# Antibody Fv edits at the interface with a HicB-like antitoxin

The target is a HicB-like antitoxin of toxin-antitoxin system domain-containing protein from Coprobacillaceae.

Target sequence (residues cited without a prefix): MALPRKLIYPAVFSYDDGICVYFPDVDGCYSQADSTEEAFYMAKDALELVLEDYIFNMFEDAPKPSQIKDIKVESNQCVALIEVDVDKLIKRNSSKTINKTLTLPSWLNELGIKNKLNFSKILQDGIKKELGI

Starting Fv (chains prefixed H: and L:, each numbered sequentially): VH: EVQLLESGPELVRLGASVKVSCKASGYSLTDGRQYWVKQSHGKSLEWIGYINSLIDLVSYNQKFKGKATLTVDKSSSTAFMHLNSLTSEDSAVYYCARLINGGITGGGQMYWGQGTSVTVSS VL: DIVMTQAAPSVPVTPGESVSISCRSSKSVVDSRGRTYLYWFLQRPGQSPQLLIYRASNRASGVPDRFSGSGSGTAFTLRISKVEAEDVGVYYCMQGLQSPMTFGGGTKLDVK

Predicted starting complex, target first:
Amino acid sequence: MALPRKLIYPAVFSYDDGICVYFPDVDGCYSQADSTEEAFYMAKDALELVLEDYIFNMFEDAPKPSQIKDIKVESNQCVALIEVDVDKLIKRNSSKTINKTLTLPSWLNELGIKNKLNFSKILQDGIKKELGI
Amino acid sequence: EVQLLESGPELVRLGASVKVSCKASGYSLTDGRQYWVKQSHGKSLEWIGYINSLIDLVSYNQKFKGKATLTVDKSSSTAFMHLNSLTSEDSAVYYCARLINGGITGGGQMYWGQGTSVTVSS
Amino acid sequence: DIVMTQAAPSVPVTPGESVSISCRSSKSVVDSRGRTYLYWFLQRPGQSPQLLIYRASNRASGVPDRFSGSGSGTAFTLRISKVEAEDVGVYYCMQGLQSPMTFGGGTKLDVK
Repeated sequence: MALPRKLIYPAVFSYDDGICVYFPDVDGCYSQADSTEEAFYMAKDALELVLEDYIFNMFEDAPKPSQIKDIKVESNQCVALIEVDVDKLIKRNSSKTINKTLTLPSWLNELGIKNKLNFSKILQDGIKKELGI
Repeated sequence: EVQLLESGPELVRLGASVKVSCKASGYSLTDGRQYWVKQSHGKSLEWIGYINSLIDLVSYNQKFKGKATLTVDKSSSTAFMHLNSLTSEDSAVYYCARLINGGITGGGQMYWGQGTSVTVSS
Repeated sequence: DIVMTQAAPSVPVTPGESVSISCRSSKSVVDSRGRTYLYWFLQRPGQSPQLLIYRASNRASGVPDRFSGSGSGTAFTLRISKVEAEDVGVYYCMQGLQSPMTFGGGTKLDVK
């Protein structure tokens, strides 16, 4: 069994009137929170979004992470490692909803609207039924 | 030290297939993207596609869908490009390449194979 | 596809002089975070391409200071100051924002 693929980046937590988190290695990756627990999860979510963009959408690979020992902090700051599970990002990306433009006879469309049908769910169920899944 | 070593020149017949290899050393193929580029004689470079072994994704330039197939053998650290149904328009030099992002402090670095000449004859 | 245009197919230059090579894209090559995915390559005769400039203005590792890139949006320039005889070759711009990645047609630097 292959080991789970993990990406690990150092984050700087700044304690002031609240908690600001940034990633020295990942440009534009910031979060803010009112407690350490919230700051940790907000930082993880922010990192996941930026890494997802690098992994799926960008020409360049994700930046190489720094080592904790090389990161300078002020007295109101500390460093923590934030881990991102690549397999989670792959599953999330493959499950993204897309828009599909379709046509219906007007009488069916009007009936669907009148009865408040969820067209997206009906389409998904129909596709699954046709494929036996 | 990072190196990409491609297989040697190929002389092949119309309608045949060819498989070009690109052996990587000094880095892991599983950490990112391996690119392939075509250069016809006296012409510009054309992107063929890439394979991203981190997520097992292959992306092709639409021009090369059906023509090229990109694979990786992780155990031998070798990337492969298979070209089928060869025509004279497939005669070119083929490069493999990798762009490594060193982050804000490390800068960008790109490594190229030496190129593989493919000549399609009748 | 984003079309990359290098209007000059060749530029003659005398060693010691400076030269600029232009590149235009048919669409912006800037991403939503403001990063510009414009790259410059040199292909010396008989050699593989070599990255010179990444993200419009950053020199790749080992590239001399006489090479510099500038521009934004859709218009870009590679400047070579104090050209040396070994700078002979074909210079390509490339966009890396949108698949498929695309190269310009190249500009040959003809060093006397």

All structures and binding effects described here are computed predictions, not experimental measurements.

## CDR-H1, CDR-L3 and the loop around F59

The first variant is H:T30I + H:R33N. H:T30 has no stable contact with the target, whereas H:R33 hydrogen-bonds to the backbone of Y54, I55, M58 and F59 and, through its own backbone, to D61. The pair is predicted to be neutral, so the starting design remains the running best. H:N33 only grazes M58, F59 and D61, while L:R33 gains contact with V50. The contacts do not explain why losing the hydrogen bonds costs so little.

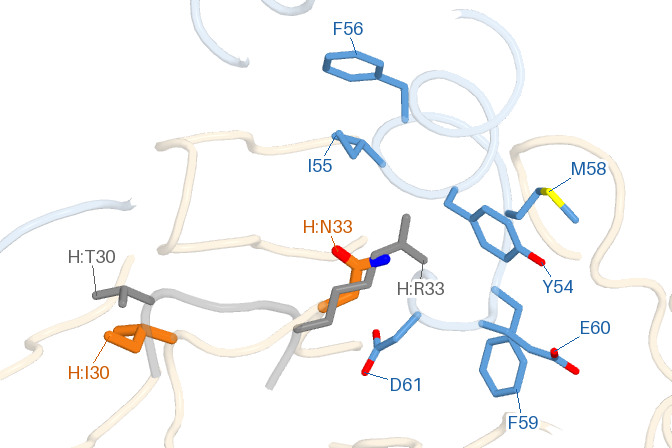
H:R33N + H:T30I near target residues Y54, I55, M58, F59 and D61, with old side chains in gray, new ones in orange and target residues in blue. Here and below, any dashes link polar atoms that lie close in one sampled model; the text counts only contacts that most of the models share.

H:T30S + L:M101Y changes the same threonine along with a CDR-L3 methionine that rests against F59. This variant is predicted to be beneficial, and both edits are carried forward. H:S30 makes no lasting contact, but L:Y101 lies against N57, M58 and F59 and hydrogen-bonds to their backbone. A ring tipped with a hydroxyl suits a loop that offers both hydrophobic side chains and polar backbone, making tyrosine the likelier contributor, although it is not tested alone.

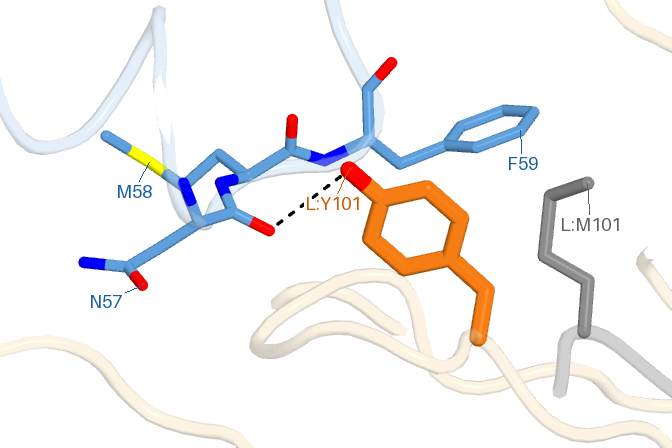
L:M101Y beside target residues N57, M58 and F59.

L:G96R replaces a CDR-L3 glycine that shares a backbone hydrogen bond with F59. The edit is predicted to be strongly deleterious and is discarded. The variant cannot be placed reliably on the target, so its contacts are unknown. Plausibly, a long, charged side chain cannot be accommodated so close to the phenylalanine.

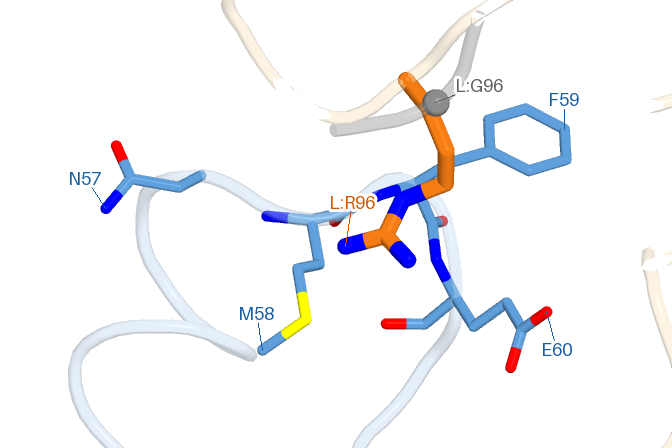
L:G96R, with the variant superimposed on the earlier design's pose, near target residues N57 to E60.

## The flanking contacts and position L:96

In H:I104P + L:Y37L, the outgoing CDR-H3 isoleucine touches D25 and the outgoing CDR-L1 tyrosine touches M58. Predicted to be beneficial, the combination becomes the running best. L:L37 preserves the contact with M58, while H:P104 has no consistent partner in this model. Leucine may suffice against methionine, and proline may restrain CDR-H3 in a useful shape, but no new contact accounts for the gain and the edits cannot be separated.

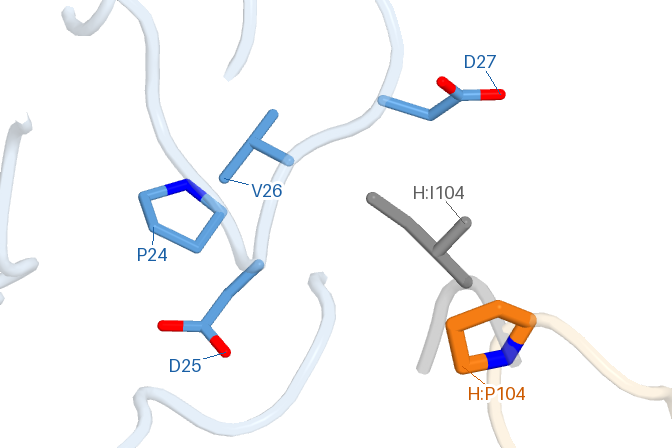
H:I104P alongside target residues P24 to D27.

L:G96L exchanges the glycine bonded to the backbone of F59 for a branched hydrophobic residue. Its effect is predicted to be strongly deleterious, and the running best stands. Leucine contacts F59, but the backbone hydrogen bond is no longer seen. The heavy chain also rearranges: H:R33 loses its packing against D61, and H:L54 gains contacts with R5 and I55. These changes do not clearly explain so large a penalty; leucine may simply be too bulky here.

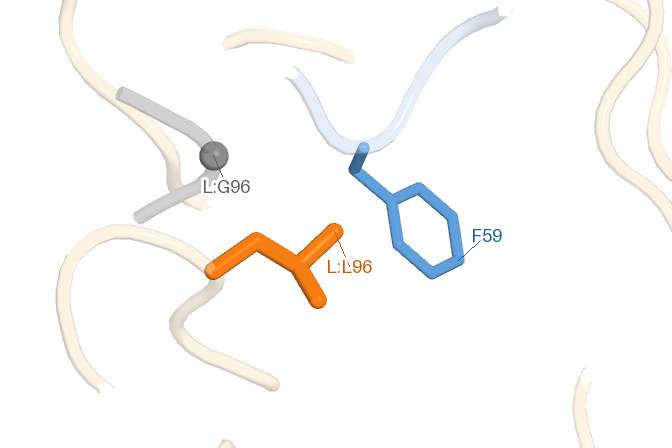
L:G96L next to target residue F59.

H:I55L alters a CDR-H2 residue that lies against the target's helical residues I55 and V86. The exchange is predicted to be neutral and is not retained. H:L55 keeps both contacts and adds a hydrogen bond from its backbone to R5, while H:L57 reaches I90. This hydrophobic patch appears to accept either isomer at H:55.

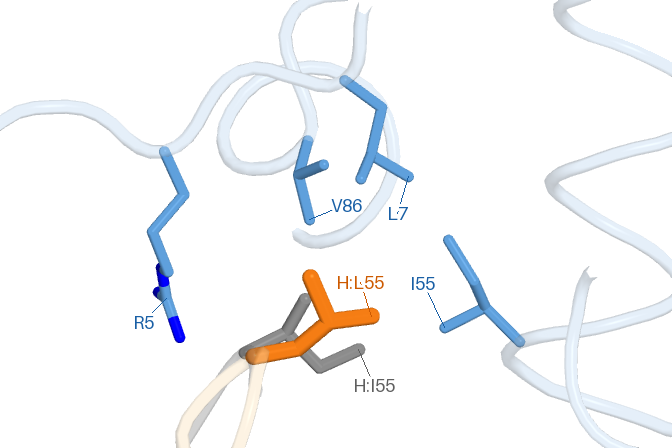
H:I55L among target residues R5, L7, I55 and V86.

L:G96A adds a methyl group to the glycine whose backbone pairs with that of F59. This edit is predicted to be beneficial and enters the running best. Alanine packs against F59, and L:D31 no longer sits close to the like-charged D53. As with leucine, the backbone hydrogen bond disappears and H:L54 gains contacts with R5 and I55, so those changes cannot explain the opposite outcomes. Size is the likelier distinction: a methyl group may fill a space that leucine and arginine overfill.

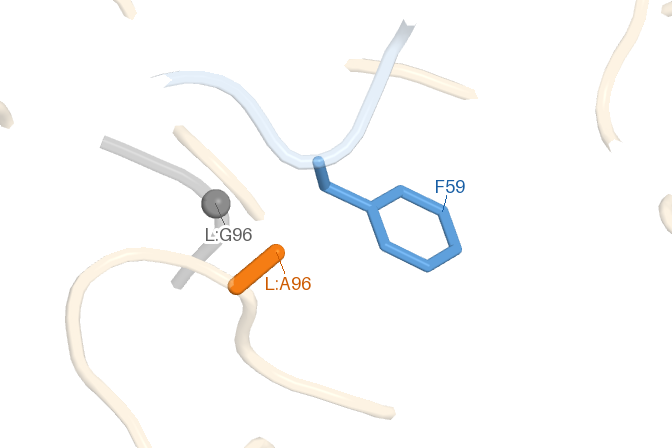
L:G96A next to target residue F59.

## The acidic residues around F59

L:R33K + L:R35F + L:A96S + L:Y101G spans two light-chain loops. Both arginines form salt bridges with D53, L:R35 also touches M58, and L:A96 and L:Y101 contact F59. Together the edits are predicted to be strongly deleterious, and none is kept. L:K33 maintains its salt bridge and L:S96 still touches F59, but L:F35 retains only the M58 contact and L:G101 no longer engages the target. Removing an aromatic neighbor of F59 and a charged partner of D53 probably contributes, though their shares are unknown.

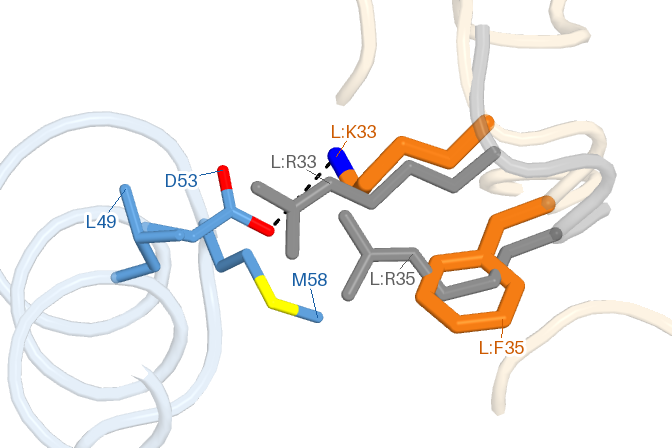
L:R33K + L:R35F near target residues L49, D53 and M58.

The next variant is H:L99N + H:G103Y + L:Y39R + L:R55N. H:L99 and L:Y39 both lie against F59 and E60, with the tyrosine hydrogen-bonding to E60; L:R55 forms a salt bridge with E60, and H:G103 only brushes D25 and P63. The set is predicted to be deleterious, leaving the running best unchanged. H:Y103 spreads over D25, V26, D27 and P63, H:N99 keeps its neighbors, and L:R39 takes over the salt bridge to E60 as L:N55 loses contact. Placing more polar side chains against the F59 ring may outweigh the added packing, but no edit is isolated.

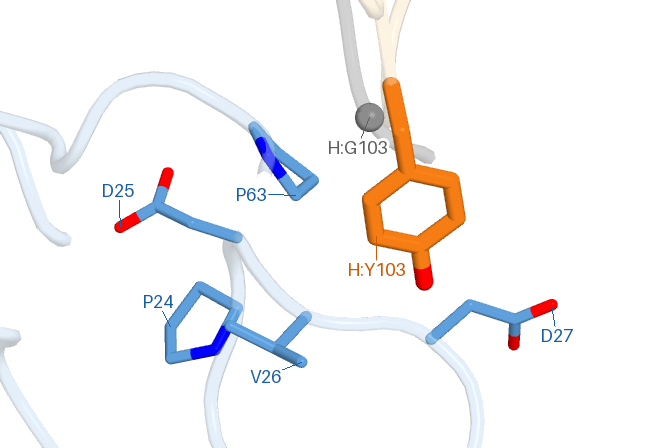
H:G103Y beside target residues P24 to D27 and P63.

H:L29I + H:L57E + H:G108I + L:R33I changes three heavy-chain residues without stable target contacts and an arginine that forms a salt bridge with D53. The result is predicted to be beneficial, and all four edits are carried forward. H:I108 now packs against E60, while the other three new residues have no lasting partner on the target. H:N101 gains contact with D61 and A62, and H:R33 releases D61 and moves a hydrogen bond from the backbone of I55 to that of F56. A closer fit of CDR-H3 may underlie the gain, and the salt bridge from L:R33 appears dispensable in this combination.

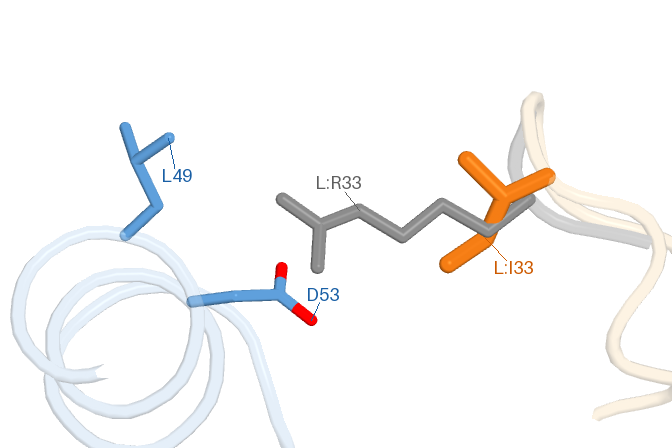
L:R33I near target residues L49 and D53.

L:S99Q lengthens a CDR-L3 residue that does not consistently touch the target. The change is predicted to be neutral, so serine stays. Glutamine finds no partner either, which probably explains the lack of effect.

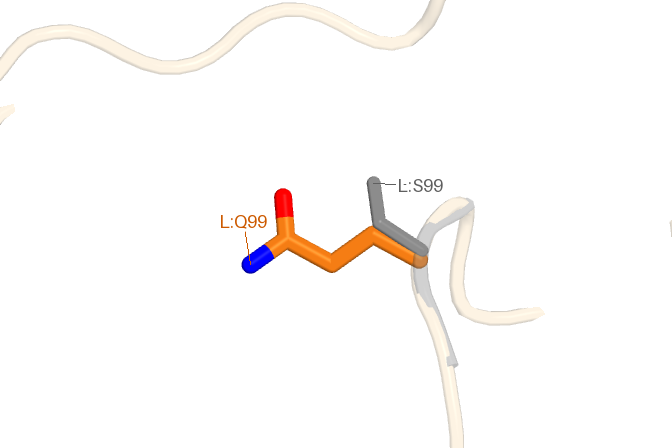
L:S99Q, with the old binder superimposed on the new pose and no target residue close enough to draw.

L:Y39F removes the hydroxyl from the tyrosine that contacts F59 and E60 and hydrogen-bonds to the latter. This edit is predicted to be deleterious and is set aside. Phenylalanine still meets F59 but loses E60 entirely, and the contacts of H:R33 with F56 and of H:N101 packing against D61 also lapse. Because only the hydroxyl differs, its hydrogen bond to the glutamate is the likely source of tyrosine's advantage.

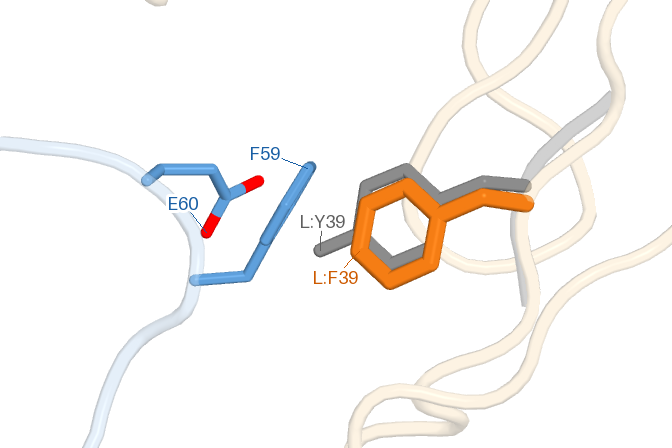
L:Y39F beside target residues F59 and E60.

H:N101D introduces a charge at a CDR-H3 asparagine that runs along D61, A62 and P63, hydrogen-bonds to the backbone of D61 and pairs its own backbone with that of K64. Aspartate is predicted to be deleterious here, and asparagine is retained. H:D101 keeps the P63 and K64 contacts but loses D61 and A62 and sits near E60. The likely cost is twofold: the side chain can no longer donate a hydrogen bond, and its carboxylate repels the glutamate.

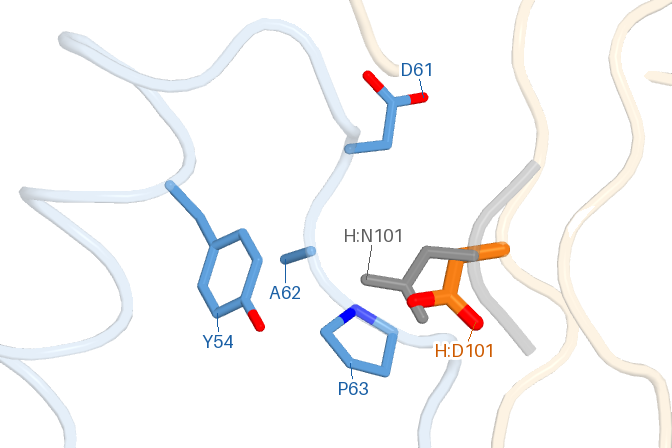
H:N101D near target residues Y54, D61, A62 and P63.

## CDR-H2 and the helical surface

In H:L54I + L:M94R, the original leucine contacts I55 and V86 and hydrogen-bonds through its backbone to R5, while the methionine lies against F59. The pair is predicted to be strongly deleterious and is dropped. H:I54 keeps the hydrophobic contacts but loses the bond to R5. L:R94 still touches F59, whereas L:Y101 no longer does. Burying a charge beside the phenylalanine seems more disruptive than exchanging leucine for its isomer, although neither edit is tested alone.

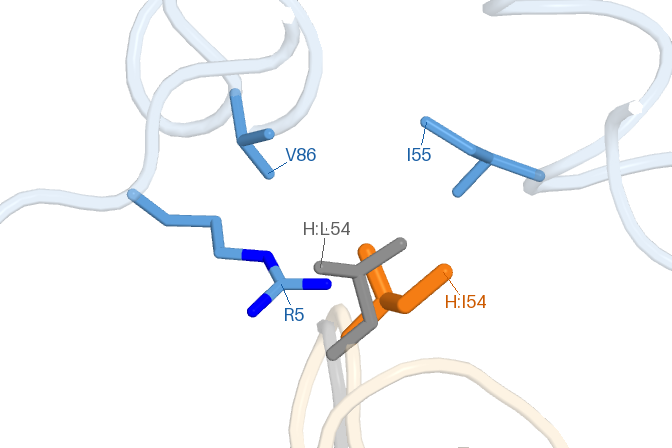
H:L54I among target residues R5, I55 and V86.

H:G32D + H:L54R + H:L99I + L:Y54A changes the same CDR-H2 leucine, together with H:L99, which contacts F59 and E60, and two residues that only skim the target: H:G32 at D61 and the framework residue L:Y54 at E60. Predicted to be deleterious, this variant does not displace the running best. H:R54 keeps the backbone bond to R5 but leaves I55 and V86. The other edited positions keep their contacts, yet H:R98 loses its salt bridge with D61. Lost hydrophobic packing and a new negative charge near D61 could both contribute.

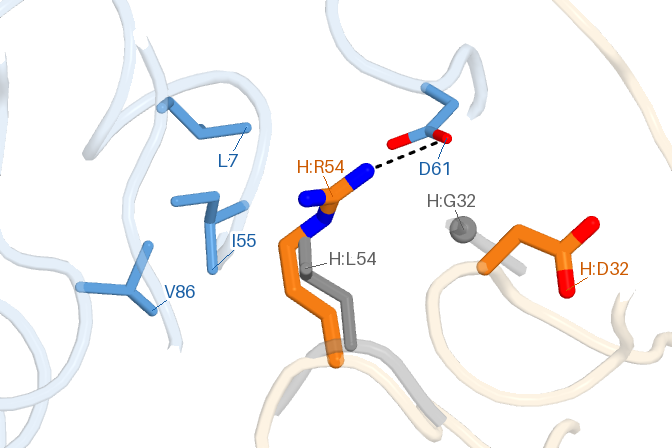
H:L54R + H:G32D near target residues L7, I55, D61 and V86.

## The interface as a whole

The overall best design carries H:L29I + H:T30S + H:L57E + H:I104P + H:G108I + L:R33I + L:Y37L + L:G96A + L:M101Y. Relative to the starting Fv, these edits together are predicted to be strongly beneficial, and the interface is modelled with confidence.

Final sequence: VH: EVQLLESGPELVRLGASVKVSCKASGYSISDGRQYWVKQSHGKSLEWIGYINSLIDEVSYNQKFKGKATLTVDKSSSTAFMHLNSLTSEDSAVYYCARLINGGPTGGIQMYWGQGTSVTVSS VL: DIVMTQAAPSVPVTPGESVSISCRSSKSVVDSIGRTLLYWFLQRPGQSPQLLIYRASNRASGVPDRFSGSGSGTAFTLRISKVEAEDVGVYYCMQALQSPYTFGGGTKLDVK

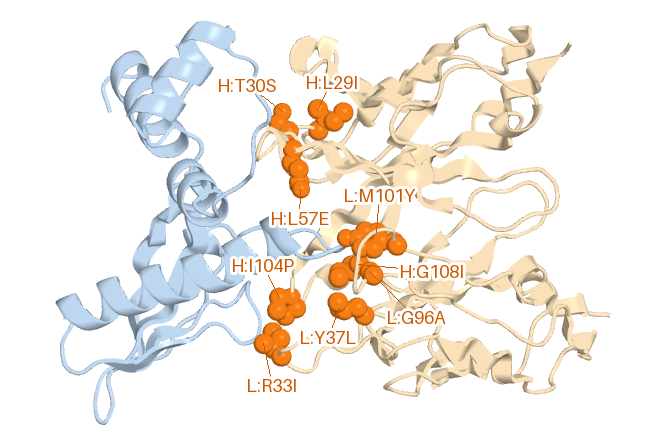
The final complex, with the target in pale blue, the binder in pale orange and side chains that differ from the start as orange spheres.

The predictions favor, above all, an uncharged, largely hydrophobic enclosure for F59, formed here by H:Y35, H:W47, H:L99, H:M110, L:Y39, L:M94, L:A96 and L:Y101. Position L:96 needs a small side chain, with alanine preferred to glycine. Tyrosine appears favorable at L:101, though that evidence comes from combined edits.

Around this core, the predictions favor hydrogen-bond donors and positive charges facing the acidic residues. Single edits support the hydroxyl of L:Y39 at E60 and the neutral amide of H:N101 along D61 to P63. The final model also pairs L:R55 with E60, H:R98 with D61 and L:R35 with D53, although none of these salt bridges is tested alone. Aliphatic residues at H:54 and H:55 cover the helical patch of I55, F56, V86 and I90, with leucine or isoleucine acceptable at H:55.

The changes to avoid are bulky side chains at L:96, loss of the hydroxyl at L:39 and a negative charge at H:101. Combined edits also argue, less directly, against arginine beside F59 or on the hydrophobic helical patch.